# A nanobody against a Microbacteriaceae glutaredoxin domain

A loop proline, with a rigid ring for side chains to lie against, marked the binding site on a glutaredoxin domain-containing protein from Microbacteriaceae. All structures and binding outcomes described here came from computation, and none from experiment.

Target: MSASTTPAELPGTVLVYGRVDCTDTQRTRALLERLAVPAEFLDVESDAALAREAARLGGGPRVPVVRFPDGTVEVEPSDELVLDRLGLER

Starting nanobody: QVQLQESGGGLVQAGGSLRLSCAASAALSSFYQMGWYRQAPGKERAAAAAARGNTTVYAADSVKGRFTISRDNAKNTVYLQMNSLKPEDTAVYYCAAWDASRGLRFYWGQGTQVTVSS

Predicted complex (target, then binder):
């Protein structure tokens, strides 16, 4: 199995590393879903490689870790920050 | 620069149907994803339906089974078929596209008003 946890869809999707039971992960996923943002959820509890990648990108254990299409990364971003980064405000 | 122009909005009775059209200034194959968003008075703008190519990848629970997104590549046009319309579907509808040619870039149209009377 190729490393599907590494984004293969350059540059077309937002990557959300997180846990299903994490409230902040749930909030960010719901925002992206409501706005039909091209995004992929990467469950760090399903695969230790995903957990390591999320920790590497975010610099620690906190989730969600969001990688935007331009390669920038935000840890536990607010909804407002996500919208700003994607140009979806207004 | 991408331009999207919606048409087909108007006043319709509950239970009726409308088809919205969105003419794009570029070939539809140049977009990663296209969709329809709507904003009702006092509400946040939200996606109604979206597709990648001919595959629907999103439909809001409130419109599933009633709204269908489709396209005509030869005309550079995306459609939203809206059936069994309800007063709560009243909103400005926006065509939108995600262009992934140099990072993910998002474009909106100018919007078309749909009003569903009871």
């Amino acid at each position: 199995m190729s490393a599907s946890t590494t984004p293969a869809e350059l540059p077309g999707t937002v990557l959300v590393y997180g846990r299903v039971d994490c409230t902040d992960t749930q909030r960010t996923r719901a925002l992206l879903e409501r706005l039909a943002v091209p995004a992929e959820f990467l469950d760090v509890e399903s695969d230790a490689a995903l957990a390591r990648e999320a920790a590497r990108l975010g610099g620690g254990p906190r989730v969600p870790v969001v990688r935007f299409p331009d390669g920038t990364v935000e840890v536990e971003p607010s909804d407002e920050l996500v919208l700003d980064r994607l140009g979806l405000e207004r | 620069q991408v331009q999207l122009q919606e048409s087909g909005g108007g006043l319709v009775q509950a239970g009726g149907s409308l088809r919205l059209s969105c003419a794009a200034s570029a070939a539809l194959s140049s977009f990663y994803q296209m969709g329809w968003y709507r904003q009702a008075p006092g509400k946040e703008r939200a996606a109604a339906a979206a597709a990648r190519g001919n595959t629907t990848v999103y439909a809001a629970d409130s419109v599933k089974g009633r709204f269908t997104i489709s396209r005509d590549n030869a005309k550079n046009t995306v459609y939203l078929q809206m059936n069994s319309l309800k007063p709560e579907d009243t909103a400005v509808y926006y065509c939108a596209a995600w262009d992934a040619s140099r990072g993910l870039r998002f474009y909106w149209g100018q919007g078309t008003q749909v009003t569903v009377s009871s």

Residues are numbered sequentially along each chain, without an antibody numbering scheme. The proline, target Pro38, initially met side chains from the nanobody's CDR1 and CDR3 loops. Nearby, the nanobody framework hydrogen-bonded to the backbone of target Arg34 and Leu35, and its Glu44 formed a salt bridge with Arg34. Every swap below was made in the nanobody, and each design was compared with the parent, the best design up to that point.

## Design 1: R52Y/Y58F

R52Y/Y58F, both in CDR2, was predicted to impair binding severely. Arg52 had grazed target Pro38, and Tyr58 had packed on target Glu33 and Ala36. The variant had no reliable pose, so the effects of the new ring and the missing hydroxyl could not be separated.

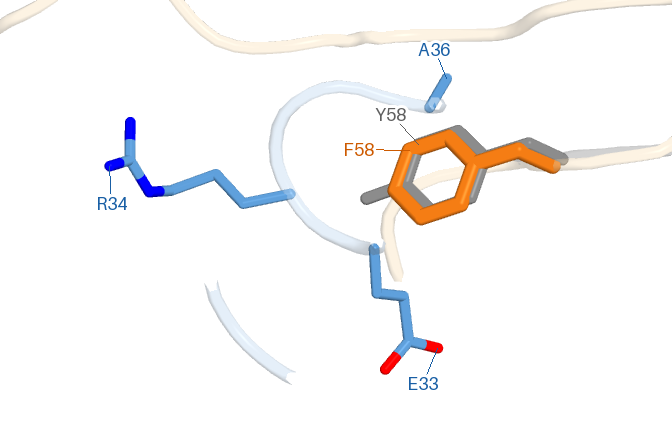
Y58F laid onto the parent's pose near Glu33, Arg34 and Ala36, with the old side chain gray, the new one orange and target residues blue. In every panel, a dashed line is a polar contact in that particular model; some don't hold up in repeat predictions, and the text doesn't count them.

## Design 2: Y32D/F106W

Y32D/F106W scored far below the parent and could not be docked confidently. Tyr32 in CDR1 had covered target Thr13 and Pro38, while Phe106 in CDR3 had rested on target Leu88. A charge beside the proline or a bulkier ring beside the leucine might have been responsible.

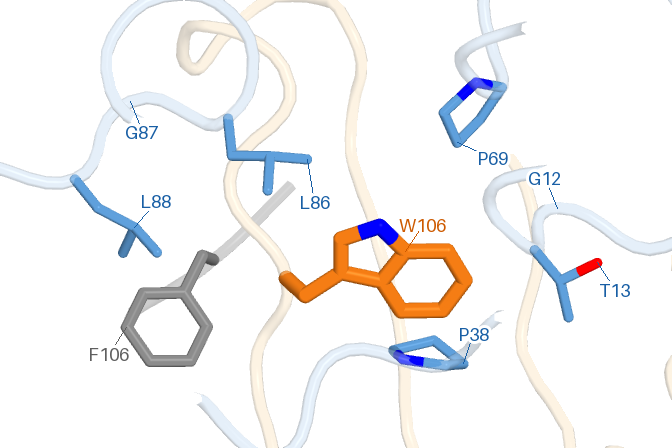
F106W with target Pro38, Leu86, Gly87 and Leu88.

## Design 3: R52I/W98I

R52I/W98I left predicted affinity about the same, and the parent was retained. Ile52 made no steady contact. In CDR3, Trp98 had packed on target Val37, Pro38, Leu86 and Leu88, whereas Ile98 reached only Pro38. The large indole's extra packing apparently offered little net benefit, unless the swaps offset each other.

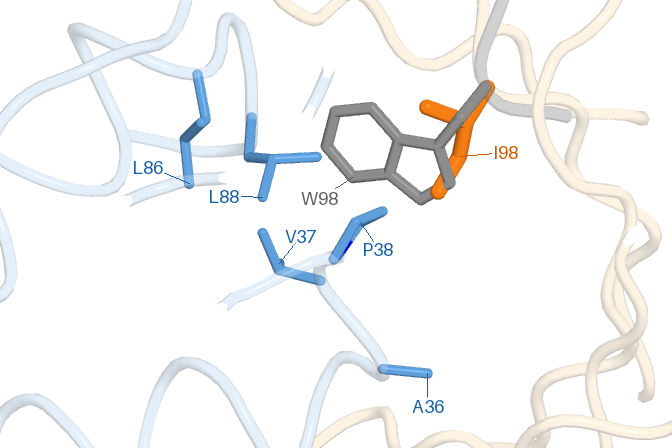
W98I with target Val37, Pro38, Leu86 and Leu88.

## Design 4: Y58V/F106T

Y58V/F106T brought a large predicted loss, with no dependable pose. Short, branched side chains replaced the rings that had lain on target Glu33, Ala36 and Leu88, and may have been unable to reach those surfaces.

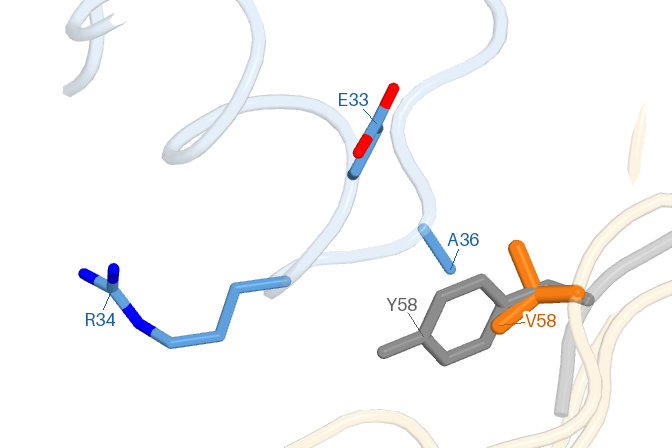
Y58V with target Glu33, Arg34 and Ala36.

## Design 5: Q33T/A100R

Q33T/A100R ranked much lower, and its placement was uncertain. Gln33 in CDR1 had hydrogen-bonded to the backbone of target Ala36 and packed on Pro38; threonine was perhaps too short for that bond. In CDR3, a long, charged arginine might have crowded target Pro11 and Gly12, which Ala100 had only brushed.

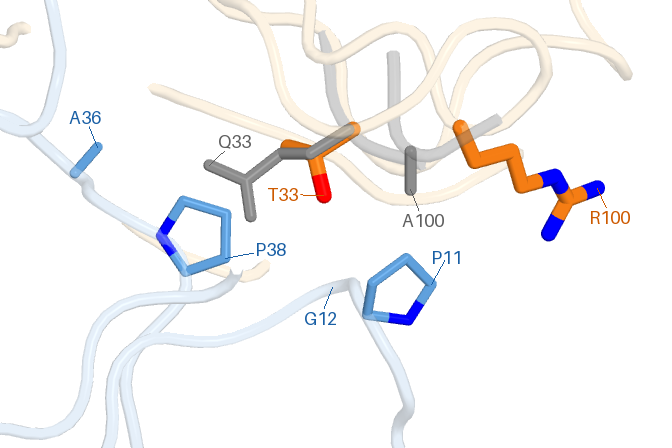
Q33T/A100R laid onto the parent's pose near target Pro11, Gly12, Ala36 and Pro38.

## Design 6: Y32S/Y58S

Predicted affinity was far lower for Y32S/Y58S, and no convincing complex emerged. Serine kept a hydroxyl at each position but lacked the ring, which plausibly cost the packing on target Thr13 and Pro38 and on Glu33 and Ala36.

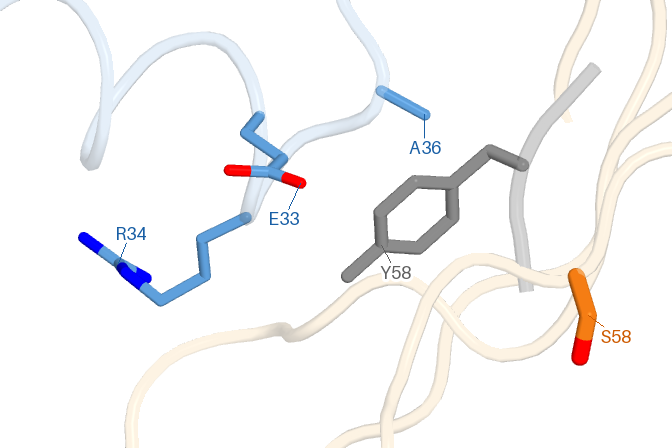
Y58S laid onto the parent's pose near target Glu33, Arg34 and Ala36.

## Design 7: Q33R/L104F

Q33R/L104F scored well below the parent, without a settled pose. Arginine may have been too long to reproduce Gln33's bond to the backbone of target Ala36. Leu104 in CDR3 had packed on target Gly12, Pro38 and Pro69, and whether a ring fitted there remained unresolved.

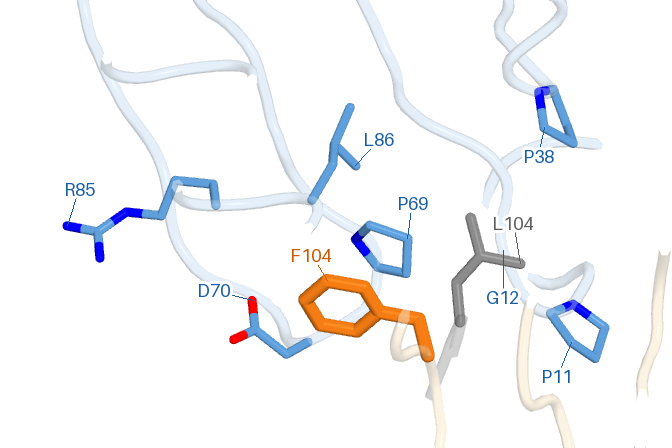
L104F with target Gly12, Pro38, Pro69 and Asp70.

## Design 8: W98Y

W98Y was predicted to improve binding greatly and became the parent. Tyr98 gave up tryptophan's contacts with target Val37, Leu86 and Leu88, kept Pro38, and both packed on Gly12 and hydrogen-bonded to its backbone. Glycine leaves its backbone accessible, so a slimmer ring with a polar tip probably suited this spot.

Other contacts shifted too. Nanobody Leu104 left target Gly12 and gained Asp70, while framework Glu44 and Arg45 reached target Arg90 and Glu89, respectively.

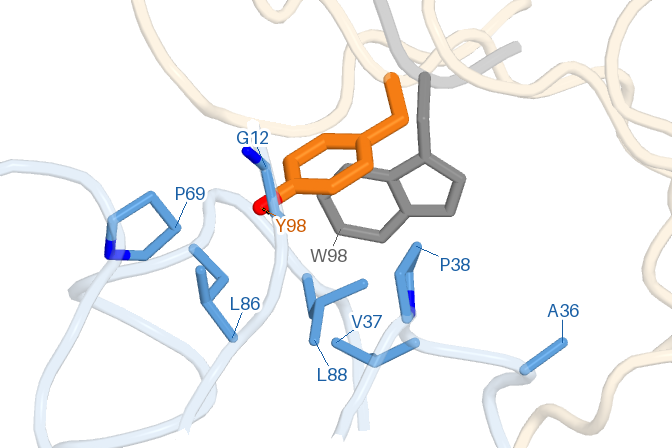
W98Y with target Gly12, Val37, Pro38, Leu86 and Leu88.

## Design 9: Y32W/R52L

A steep predicted loss followed Y32W/R52L, leaving no trustworthy pose. In the new parent, Tyr32 had packed on target Pro11, and Arg52 on target Pro38. Tryptophan may have fitted poorly, or leucine may have lacked arginine's reach.

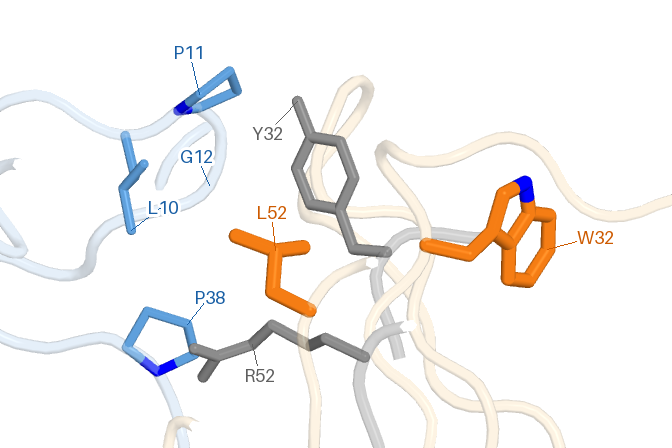
Y32W/R52L with target Pro11, Gly12 and Pro38.

## Design 10: Y58F/R105Q

Y58F/R105Q ranked lower than the parent. Phe58 still packed on target Ala36, but Gln105 in CDR3 only skimmed target Leu86, where arginine's long chain had lain. Framework Glu44 and Arg45 lost their packing on target Arg90 and Glu89, and Arg45 came near the like-charged Arg90. These contacts pointed toward R105Q, although neither swap was tested alone.

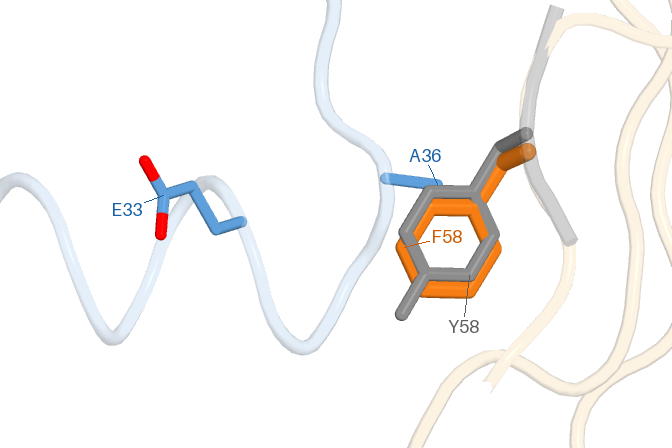
Y58F with target Glu33 and Ala36.

## Design 11: N54G

N54G made no appreciable difference to predicted binding and was not kept. Neither asparagine nor glycine at this CDR2 position touched the target steadily, consistent with the neutral result.

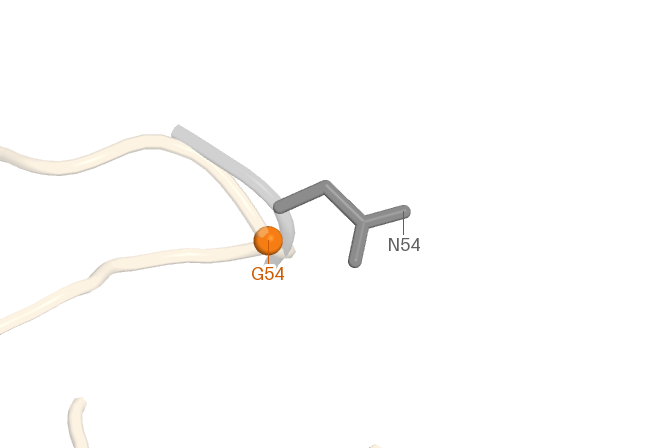
N54G, with no target residue close enough to draw.

## Design 12: N54G/R102T

N54G/R102T gave a predicted gain, and both swaps passed into the parent. Since N54G alone had been neutral, R102T in CDR3 was the likely contributor, by itself or with the glycine. Neither position made steady target contact before or after, so the contacts did not explain the gain.

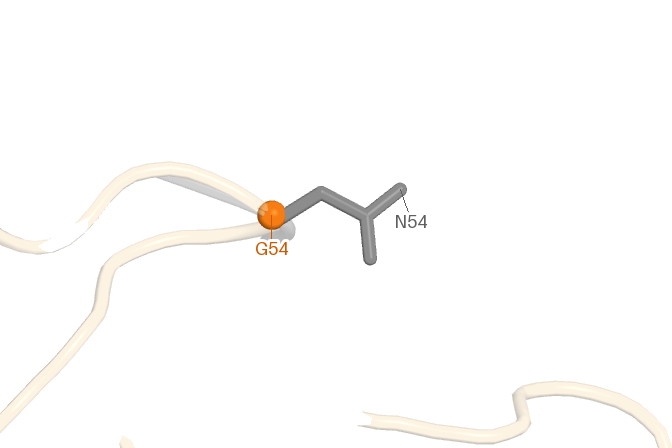
N54G in this design, with no target residue within drawing range.

## Design 13: Y98F/A100H

Y98F/A100H was predicted to impair binding sharply and yielded no reliable pose. Phenylalanine lacked the hydroxyl that presumably linked Tyr98 to the backbone of target Gly12. Histidine also added bulk where Ala100 had grazed that glycine, so either swap could have been at fault.

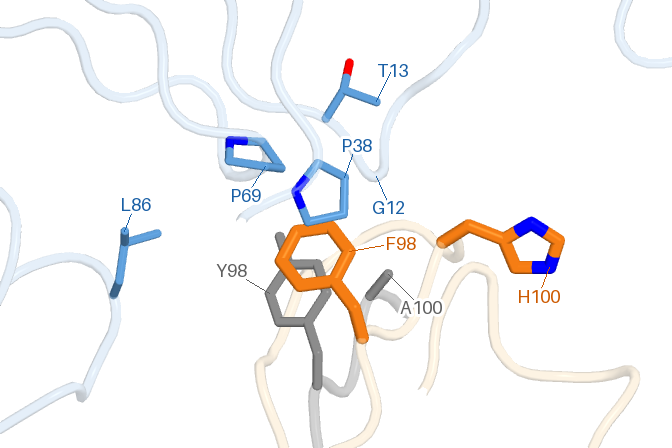
Y98F/A100H with target Gly12, Thr13 and Pro38.

## Design 14: R105E/F106M

R105E/F106M scored far below the parent, with an unresolved pose. Arg105 had packed on target Leu86, while Phe106 had packed on target Val37 and Leu88 and formed a backbone-to-backbone hydrogen bond with Leu86. Reversing a charge and replacing a flat ring with a flexible chain may have unsettled this stretch.

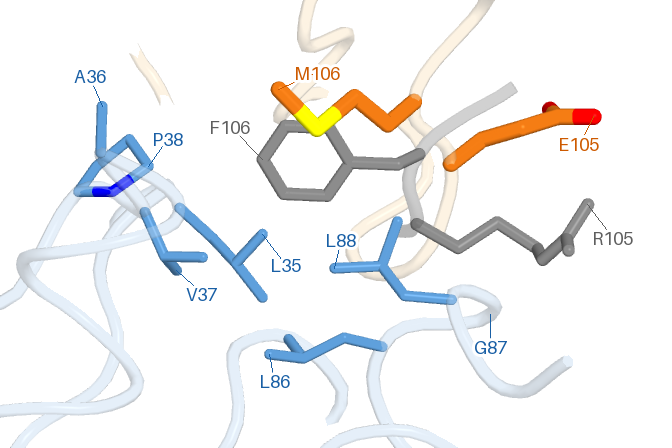
R105E/F106M with target Val37, Leu86, Gly87 and Leu88.

## Design 15: Y58W/F106Q

With Y58W/F106Q, predicted affinity was much lower and the docking doubtful. Polar glutamine was probably a poor substitute for Phe106 against target Val37 and Leu88. Tryptophan might also have been too large where Tyr58 had met target Ala36.

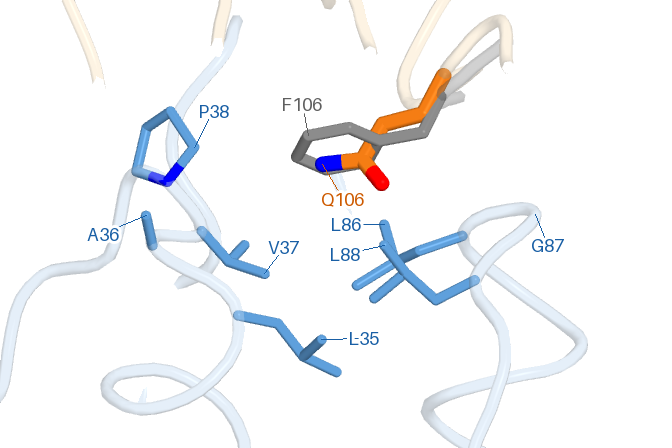
F106Q laid onto the parent's pose near target Val37, Leu86 and Leu88.

## Design 16: S30T/L104Y

S30T/L104Y ranked higher, and both swaps were kept. Position 30 in CDR1 made no steady contact either way. Tyr104 packed on target Pro69 and Asp70, as leucine had, and nanobody Tyr32 gained contact with target Gly12. A ring may have covered the proline better, but neither swap was isolated.

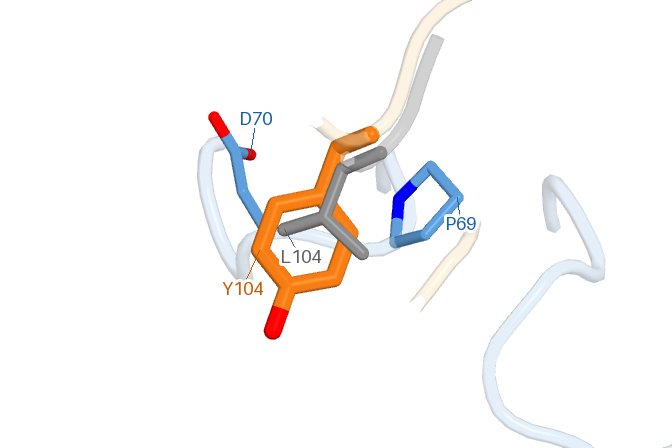
L104Y with target Pro69 and Asp70.

## The final design

Design 16 was the best overall, carrying S30T/N54G/W98Y/R102T/L104Y. Its predicted affinity was far higher than that of the starting nanobody, and its interface was modelled with confidence.

Final nanobody: QVQLQESGGGLVQAGGSLRLSCAASAALSTFYQMGWYRQAPGKERAAAAAARGGTTVYAADSVKGRFTISRDNAKNTVYLQMNSLKPEDTAVYYCAAYDASTGYRFYWGQGTQVTVSS

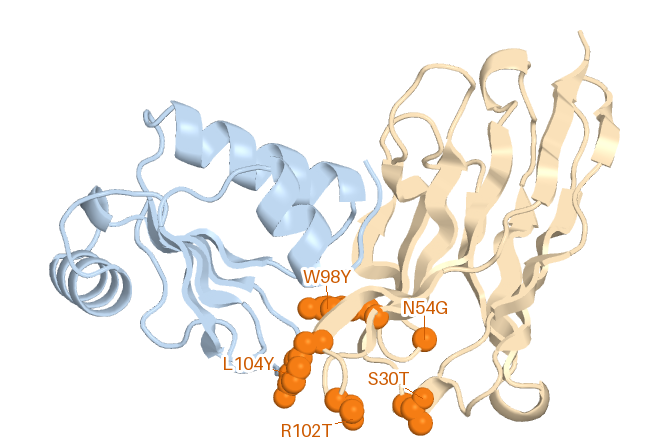
The final complex, with the target pale blue, the nanobody pale orange and side chains differing from the start as orange spheres.

## What the target wanted

The predictions favored aromatic rings on the target's loops, supported by hydrogen bonds to its backbone. The clearest preference was for nanobody Tyr98, which lay on target Pro38 and bonded to Gly12. The best design also placed Tyr32 on target Pro11, Gly12 and Pro38, Tyr58 on Ala36, Tyr104 on Pro69 and Asp70, and Phe106 on Val37 and Leu88.

Among polar side chains, Gln33 supplied the reach to bond with the backbone of target Ala36, while the long Arg52 and Arg105 lay on target Pro38 and Leu86, respectively. Framework Tyr37, Glu44, Arg45 and Ala47 held target Arg34 and Leu35, and Trp108 met target Gly87 and Leu88, though none of these was varied.

The predictions disfavored designs that replaced Tyr32, Gln33, Tyr58, Arg105 or Phe106, enlarged Ala100, or put phenylalanine at position 98. All those swaps came in pairs, so each was a reason for caution rather than an individually established penalty.